Mutational review of a minibinder against a DUF3293 domain

The surface under the binder combines strands and loops near the target's C-terminus with its N-terminal tip and first helix, mixing hydrophobic side chains with arginines. The target is a DUF3293 domain-containing protein from a Gemmatimonadota bacterium, possibly shown as a single domain. All structures and binding effects here are computational predictions, with no experimental measurements behind them.

Target: MKPVSRGKLQAYATTVLEFGGSGTSSIDLRRPIGAADLRLLAGLGLSGEFAVITAYNPRGRPSPPASRNNVRMQSRLEQELRSAGIVAVPVDGCSPDRQHREASVAVCIPEDRAREWAIRYRQDAIFWFDRSRFWIVGALEGFVRVPLPLGAGTLGG

Starting 66-residue binder: MTRFERAMKRLAKKYNAEAEQAASDVFLLWGKDKKGKPLLYVLWEDKDGVLYFSENNKPPKPIRLD

Predicted complex (target, then binder):
Amino acid sequence: MKPVSRGKLQAYATTVLEFGGSGTSSIDLRRPIGAADLRLLAGLGLSGEFAVITAYNPRGRPSPPASRNNVRMQSRLEQELRSAGIVAVPVDGCSPDRQHREASVAVCIPEDRAREWAIRYRQDAIFWFDRSRFWIVGALEGFVRVPLPLGAGTLGG
Amino acid sequence: MTRFERAMKRLAKKYNAEAEQAASDVFLLWGKDKKGKPLLYVLWEDKDGVLYFSENNKPPKPIRLD
């Protein structure tokens, strides 16, 4: 069981989800989810509960941008999801300044199953959407469950 | 003092944790395990006023103050 990192929590809590890669279809997890966000999600087939998971940076270890290992592991995650019959919607998890970007997928599967996928790919946590708000849900970090949004960006001090 | 704030103070004392209000409905309680490593406890209030508490290594559960 991996101990919780305040810096990791802050990074998750200040994530912007970018669908389609343009920045015009984004959901900023620092803000409450509004009607426009729900319409965007519904248009992507994400009108129920879903998880956002990634294979980037296993064990939270940073890699150079465009790392071959991150790309290979993400491709493997996507392929395994396809083989399991799970539709995966592409999404990037980004820092607010867009200096950091992780290719990810949104998947409509039960929360506990999404955690199992994340653990397989050595991820600390996942995002979960419960129809009204996002949550940070621990994977390698155990049973941490933090509702979003949180206060503006001073968790790490 | 609200019921939410009373729960936070009681739990922060019980777990010897530093409390931080991270949202109007969320308190983060930063403690340490027996090896001195950070532990996070989360106290949050749902839309129905039910308070939930989660420990780092346990599923979240509703709590009662009285």

The binder presents a β-sheet, with Glu20 and Asp25 forming salt bridges to target Arg6 and Arg133. Each candidate is compared with the reference, the best design so far. Mutated positions belong to the binder, and the residues they touch to the target.

1. N56A shortens a loop asparagine that grazes Val4 and the stretch from Glu141 to Val144. The mutation is predicted to be beneficial and enters the reference. Ala56 has no lasting target contact, so the gain may come from removing a polar group with no good partner in this pose.

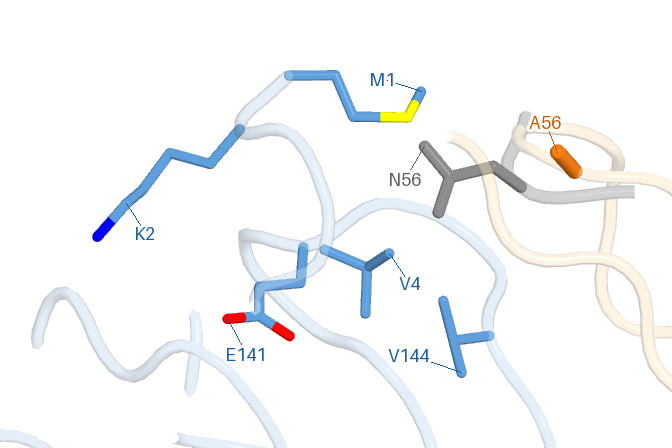
N56A near target Val4, Glu141 and Val144, with the old side chain gray, the new one orange and target residues blue. Here and below, any dashes link polar atoms that lie close in one sampled model; a bond that most other predictions lack is treated as absent in the text.

2. S24D+L40F+W44F changes a loop serine with no stable contact and two third-strand residues: Leu40, against Val4, and Trp44, against Trp135 and Pro147. The candidate underperforms badly in silico. Asp24 stays uninvolved, Phe44 keeps both partners and Phe40 adds Val144 and Val146. Binder Pro38 replaces Lys37 at target Pro3, and binder Pro60 reaches Arg145. These contacts do not explain the loss.

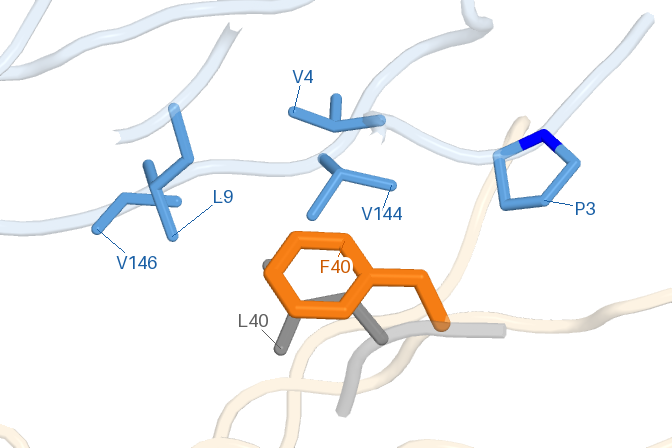
L40F among target Val4, Val144 and Val146.

3. G31A+L40P+E55D alters a second-strand glycine with no regular partner, Leu40 on Val4, and a loop glutamate that brushes Phe143. Predicted binding is greatly reduced. Ala31 finds no partner, Pro40 still meets Val4 and Asp55 skims Val144, but binder Trp30 loses Val4 and binder Lys37 loses Pro3. Proline lacks a backbone NH and may distort the strand, though it is not tested alone.

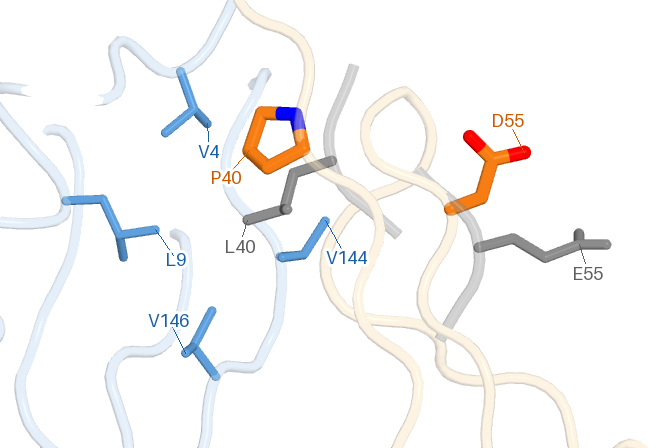
L40P+E55D with target Val4, Val144 and Val146.

4. V26T+G31A+S54A replaces second-strand Val26, which rests on Pro147 and Leu150, the uninvolved Gly31, and fourth-strand Ser54, just touching Arg145. This is a much poorer predicted binder, with no reliable placement on the target. A hydroxyl in a hydrophobic contact is one possible cause.

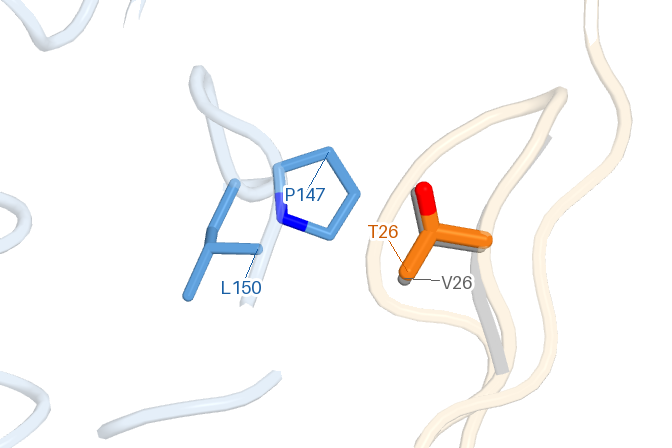
V26T beside target Pro147 and Leu150.

5. A23V+L28F+L40F enlarges three strand residues. Ala23 lightly touches Pro149, Leu150 and Gly151; Leu28 grazes Leu9, Val146 and Leu155; Leu40 lies on Val4. The candidate is predicted to bind far more weakly, and its position is uncertain. The added bulk may keep the sheet from seating.

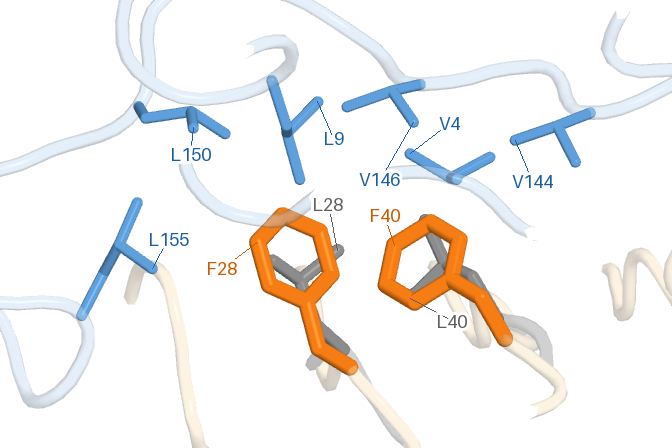
L28F+L40F near target Val4, Leu9, Val146 and Leu155.

6. D25N+L39K+L40Q neutralizes the loop aspartate paired with Arg133 and makes two leucines polar, Leu39 at the edge of Val4 and Leu40 against it. The combination is predicted to be strongly deleterious. No dependable complex emerges, perhaps because a salt bridge and hydrophobic packing are given up together.

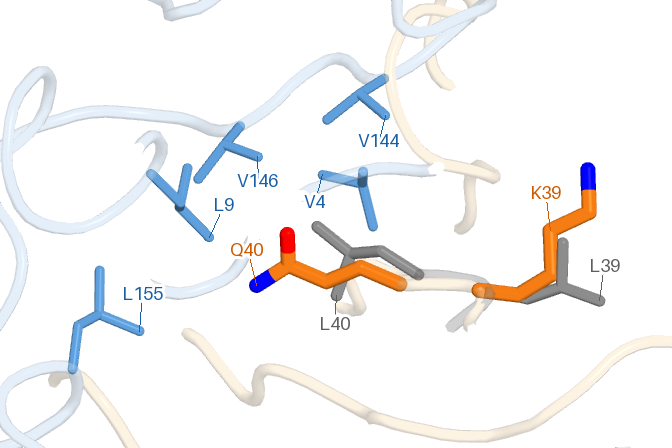
L39K+L40Q laid onto the reference pose, near target Val4, Leu9 and Val144.

7. A22I+L39M+L40V changes both leucines near Val4 and first-strand Ala22, which touches Leu150 and shares a backbone hydrogen bond with Gly151. Predicted binding is sharply reduced, leaving the pose in doubt. Isoleucine could crowd that close backbone approach, but its effect cannot be separated from the others.

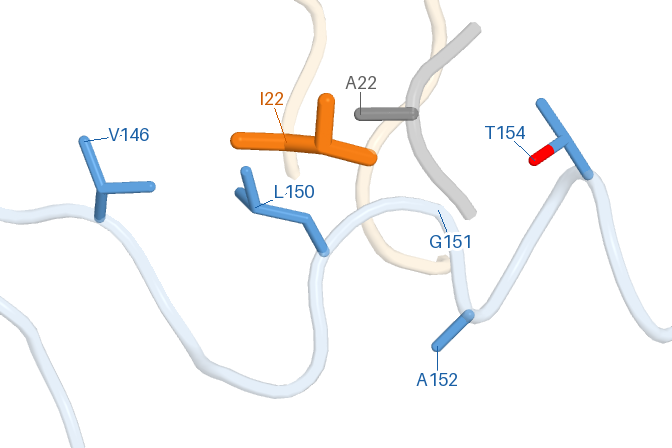
A22I beside target Leu150, Gly151 and Ala152.

8. V26T+W30F+W44Y changes Val26 on Pro147 and Leu150, second-strand Trp30 on Val4, Arg6 and Leu9, and Trp44 on Trp135 and Pro147. It underperforms by a wide margin in silico and cannot be placed with confidence. Smaller rings and new hydroxyls plausibly weaken packing at both ends of the site.

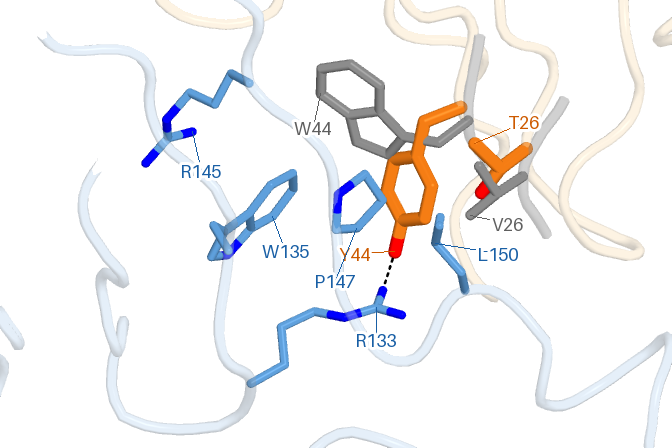
V26T+W44Y around target Trp135, Pro147 and Leu150.

9. E20M+K37L+E55I swaps charged residues for hydrophobic ones. First-strand Glu20 pairs with Arg6 and touches Thr154, third-strand Lys37 lies on Pro3, and Glu55 skims Phe143. The result is a far poorer predicted binder without a settled pose. Methionine cannot balance the charge of Arg6, which may contribute.

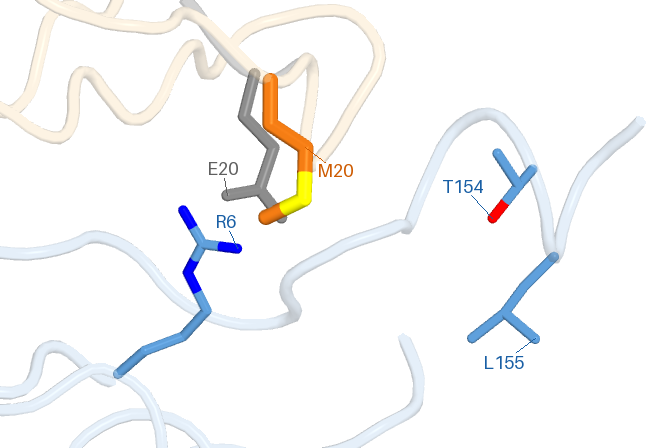
E20M near target Arg6, Thr154 and Leu155.

10. N57W puts a large aromatic in place of a loop asparagine resting on Met1. The mutation is predicted to be highly deleterious here, and no trustworthy pose results. The loop, with alanine at 56, may be unable to accommodate the ring.

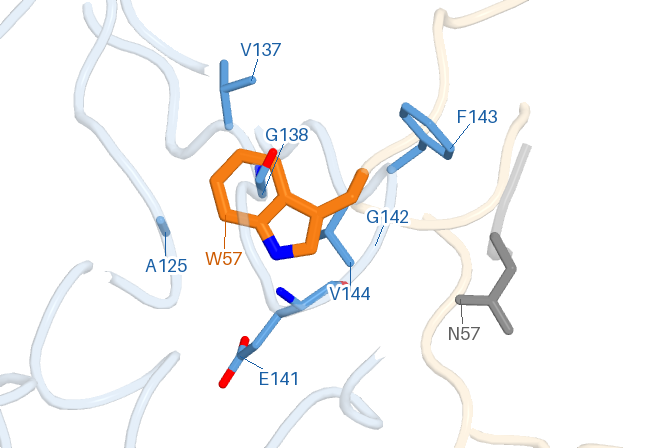
N57W laid onto the reference pose, near target Gly138, Gly142 and Phe143.

11. L40I moves the branch point of the side chain against Val4. The candidate is predicted to bind more weakly. Ile40 keeps Val4 and adds Val144, and binder Ala22 gains a backbone hydrogen bond with Ala152. The contacts offer no explanation, though leucine's shape may simply suit the site better.

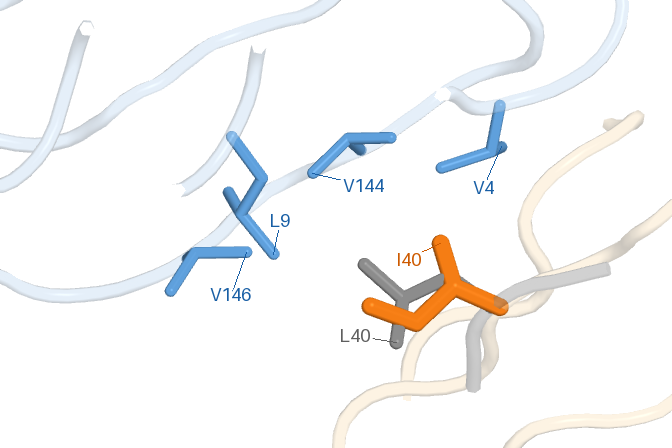
L40I among target Val4, Leu9 and Val144.

12. V26T, now alone, exchanges a methyl for a hydroxyl in the residue lying on Pro147 and Leu150. Predicted binding is reduced. Thr26 keeps Pro147 but loses Leu150, and binder Lys37 leaves Pro3. Since the two side chains are similar in shape, polarity is the likely cost on this hydrophobic patch.

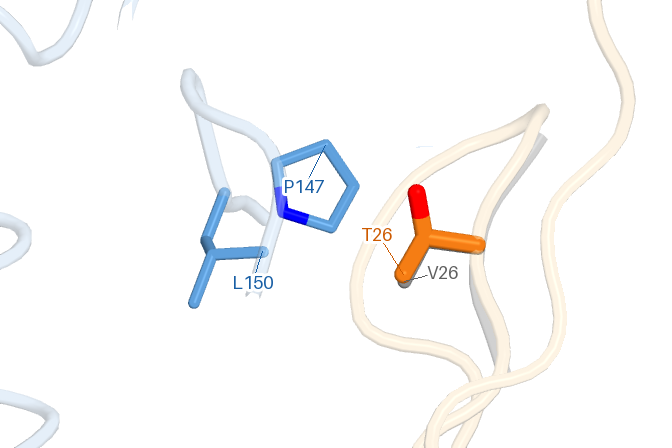
V26T against target Pro147 and Leu150.

13. D25Q+L28P+L40A removes the charge paired with Arg133, puts proline where Leu28 grazes Leu9, Val146 and Leu155, and trims Leu40 at Val4. The candidate underperforms severely in silico, with no credible placement. The lost salt bridge, a disturbed strand or thinner packing could each be responsible.

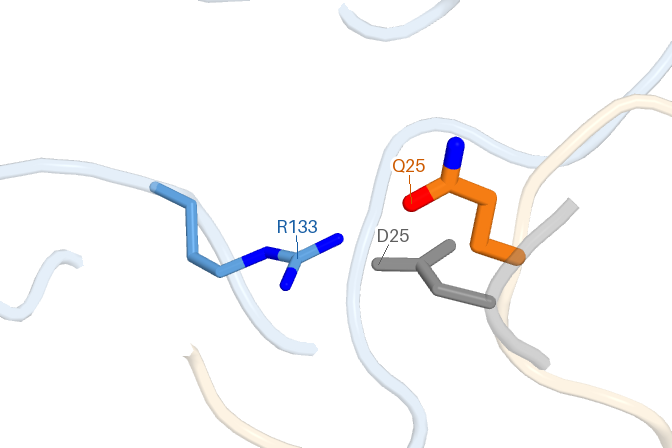
D25Q laid onto the reference pose, beside target Arg133.

14. A23V adds two methyl groups where the first strand just meets Pro149, Leu150 and Gly151. This design is predicted to bind much more weakly, and its pose is unresolved. The light contact probably leaves no room for a branched residue, and this mutation could by itself account for candidate 5.

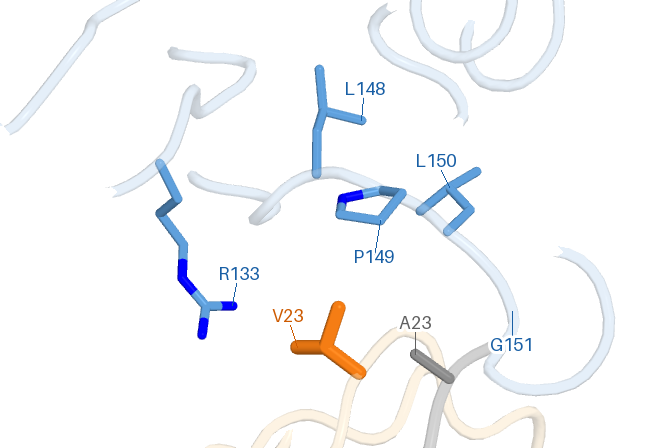
A23V next to target Pro149, Leu150 and Gly151.

15. W30E+N57M+K58F replaces Trp30 on Val4, Arg6 and Leu9, Asn57 on Met1, and a loop lysine brushing Phe143. Predicted binding is heavily reduced, and the complex is uncertain. Glutamate might pair with Arg6, but it seems a poor substitute for a broad ring over valine and leucine.

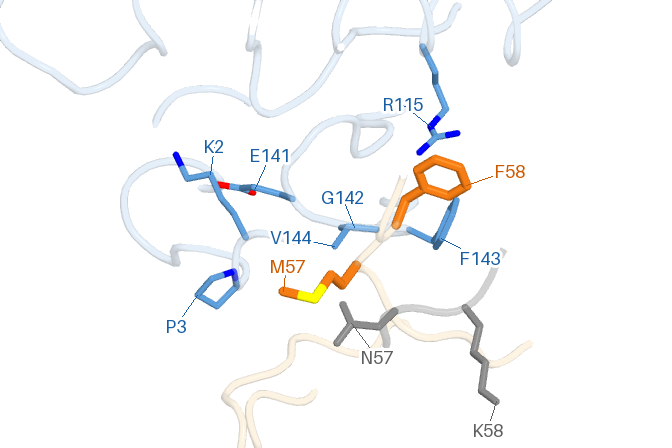
N57M+K58F laid onto the reference pose, near target Glu141, Gly142 and Phe143.

16. Q21H+A56N+N57W changes first-strand Gln21, which grazes Thr154, reverts the uninvolved Ala56, and replaces Asn57 on Met1. The candidate outperforms the reference in silico and takes its place. His21 still only grazes Thr154. Asn56 forms a backbone-to-backbone hydrogen bond with Arg145, while Trp57 lies on Arg115 and Gly138 and makes its own backbone hydrogen bond to Arg145. Given candidate 10, tryptophan evidently needs Asn56, His21 or both. Asparagine adopts turn conformations that alanine disfavors, so it may let the loop present the ring.

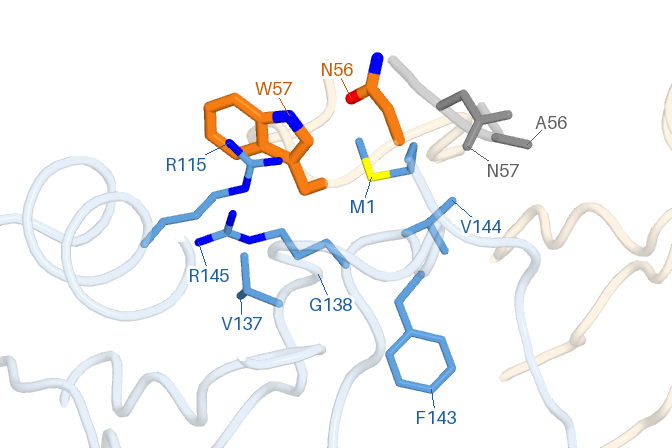
A56N+N57W with the old binder laid onto the new pose, near target Arg115, Gly138 and Arg145.

17. P38W enlarges a third-strand proline in light contact with Pro3 and Val4. It is predicted to be strongly deleterious. Trp38 only skims those residues and Arg6; binder Glu18 gains a salt bridge to Arg6, but binder Trp57 loses its hydrogen bond to Arg145. The ring may shift the binder while burying little of itself.

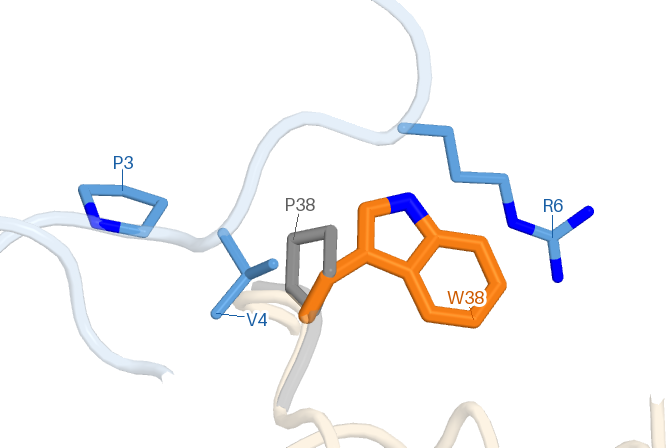
P38W near target Pro3, Val4 and Arg6.

18. W30F+V42L+P59K changes Trp30 on Val4, Arg6 and Leu9, third-strand Val42 on Val144, and loop Pro59 on Arg145. The candidate is a much poorer predicted binder and has no convincing pose. Every replacement of Trp30 has accompanied a large loss, suggesting that the full ring matters, although none is isolated.

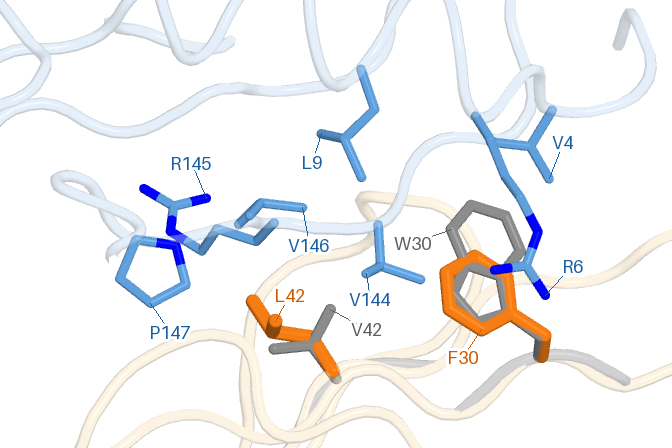
W30F+V42L laid onto the reference pose, near target Arg6, Leu9 and Val144.

19. L39K+W44F+P59K alters Leu39 at the fringe of Val4, Trp44 on Trp135 and Pro147, and Pro59 on Arg145. Predicted binding is improved, and all three mutations are retained. Lys39 grazes Phe143, while Phe44 and Lys59 keep their predecessors' partners. Binder Trp30 gains Ser5 and binder Lys37 loses Pro3. The contacts single out no cause. Each mutation appeared earlier in a losing combination, so those losses may owe more to the accompanying changes.

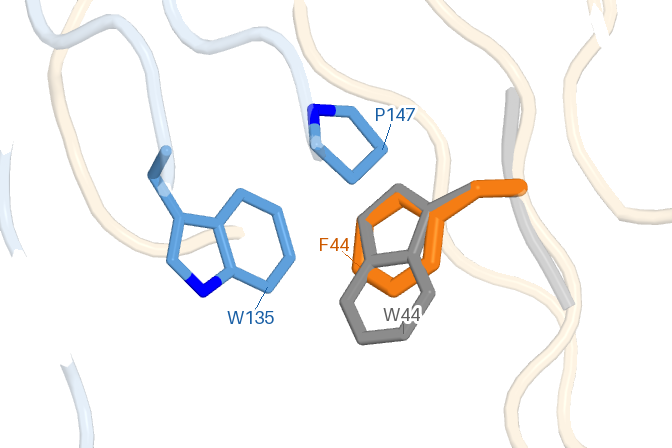
W44F against target Trp135 and Pro147.

Candidate 19 is the best design overall. It carries Q21H+L39K+W44F+N57W+P59K, with Asn56 restored, and is a far better predicted binder than the start, with a confidently modelled interface.

Final binder: MTRFERAMKRLAKKYNAEAEHAASDVFLLWGKDKKGKPKLYVLFEDKDGVLYFSENWKKPKPIRLD

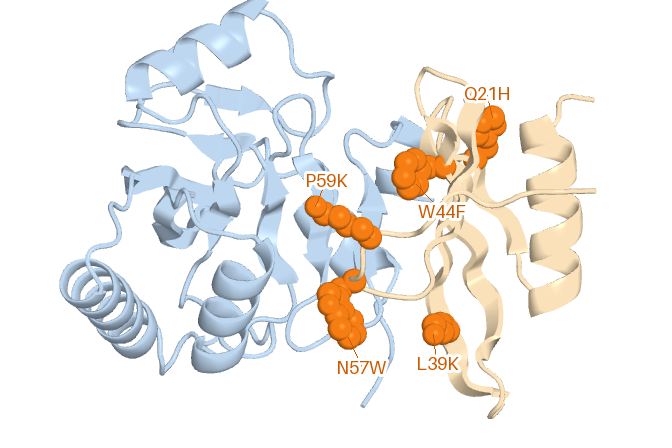
The final complex, with the target pale blue, the binder pale orange and side chains that differ from the start as orange spheres.

On this target, the predictions favor close hydrophobic packing flanked by acids. Along the target's Pro147 to Gly151 stretch, they favor valine at binder position 26 and small residues at 22 and 23, with Ala22 bonded to the Gly151 backbone. An aromatic at 44 covers target Trp135 and Pro147, and phenylalanine suffices. Binder Trp30 and Leu28 cover the target's first helix, while binder Glu18 and Glu20 pair with Arg6 and Asp25 with Arg133, though these positions are not tested singly. Binder Trp57, in the company of Asn56 and His21, reaches target Arg115 and Gly138, and the loop backbone bonds to Gly142 and Arg145.

The predictions argue against a hydroxyl at binder position 26, branching at 23, a bulky ring at 38, and tryptophan at 57 without its supporting changes. They also favor keeping Leu40: it has no firm target contact in the final model, yet every candidate replacing it underperforms in silico, even those that touch more of the target.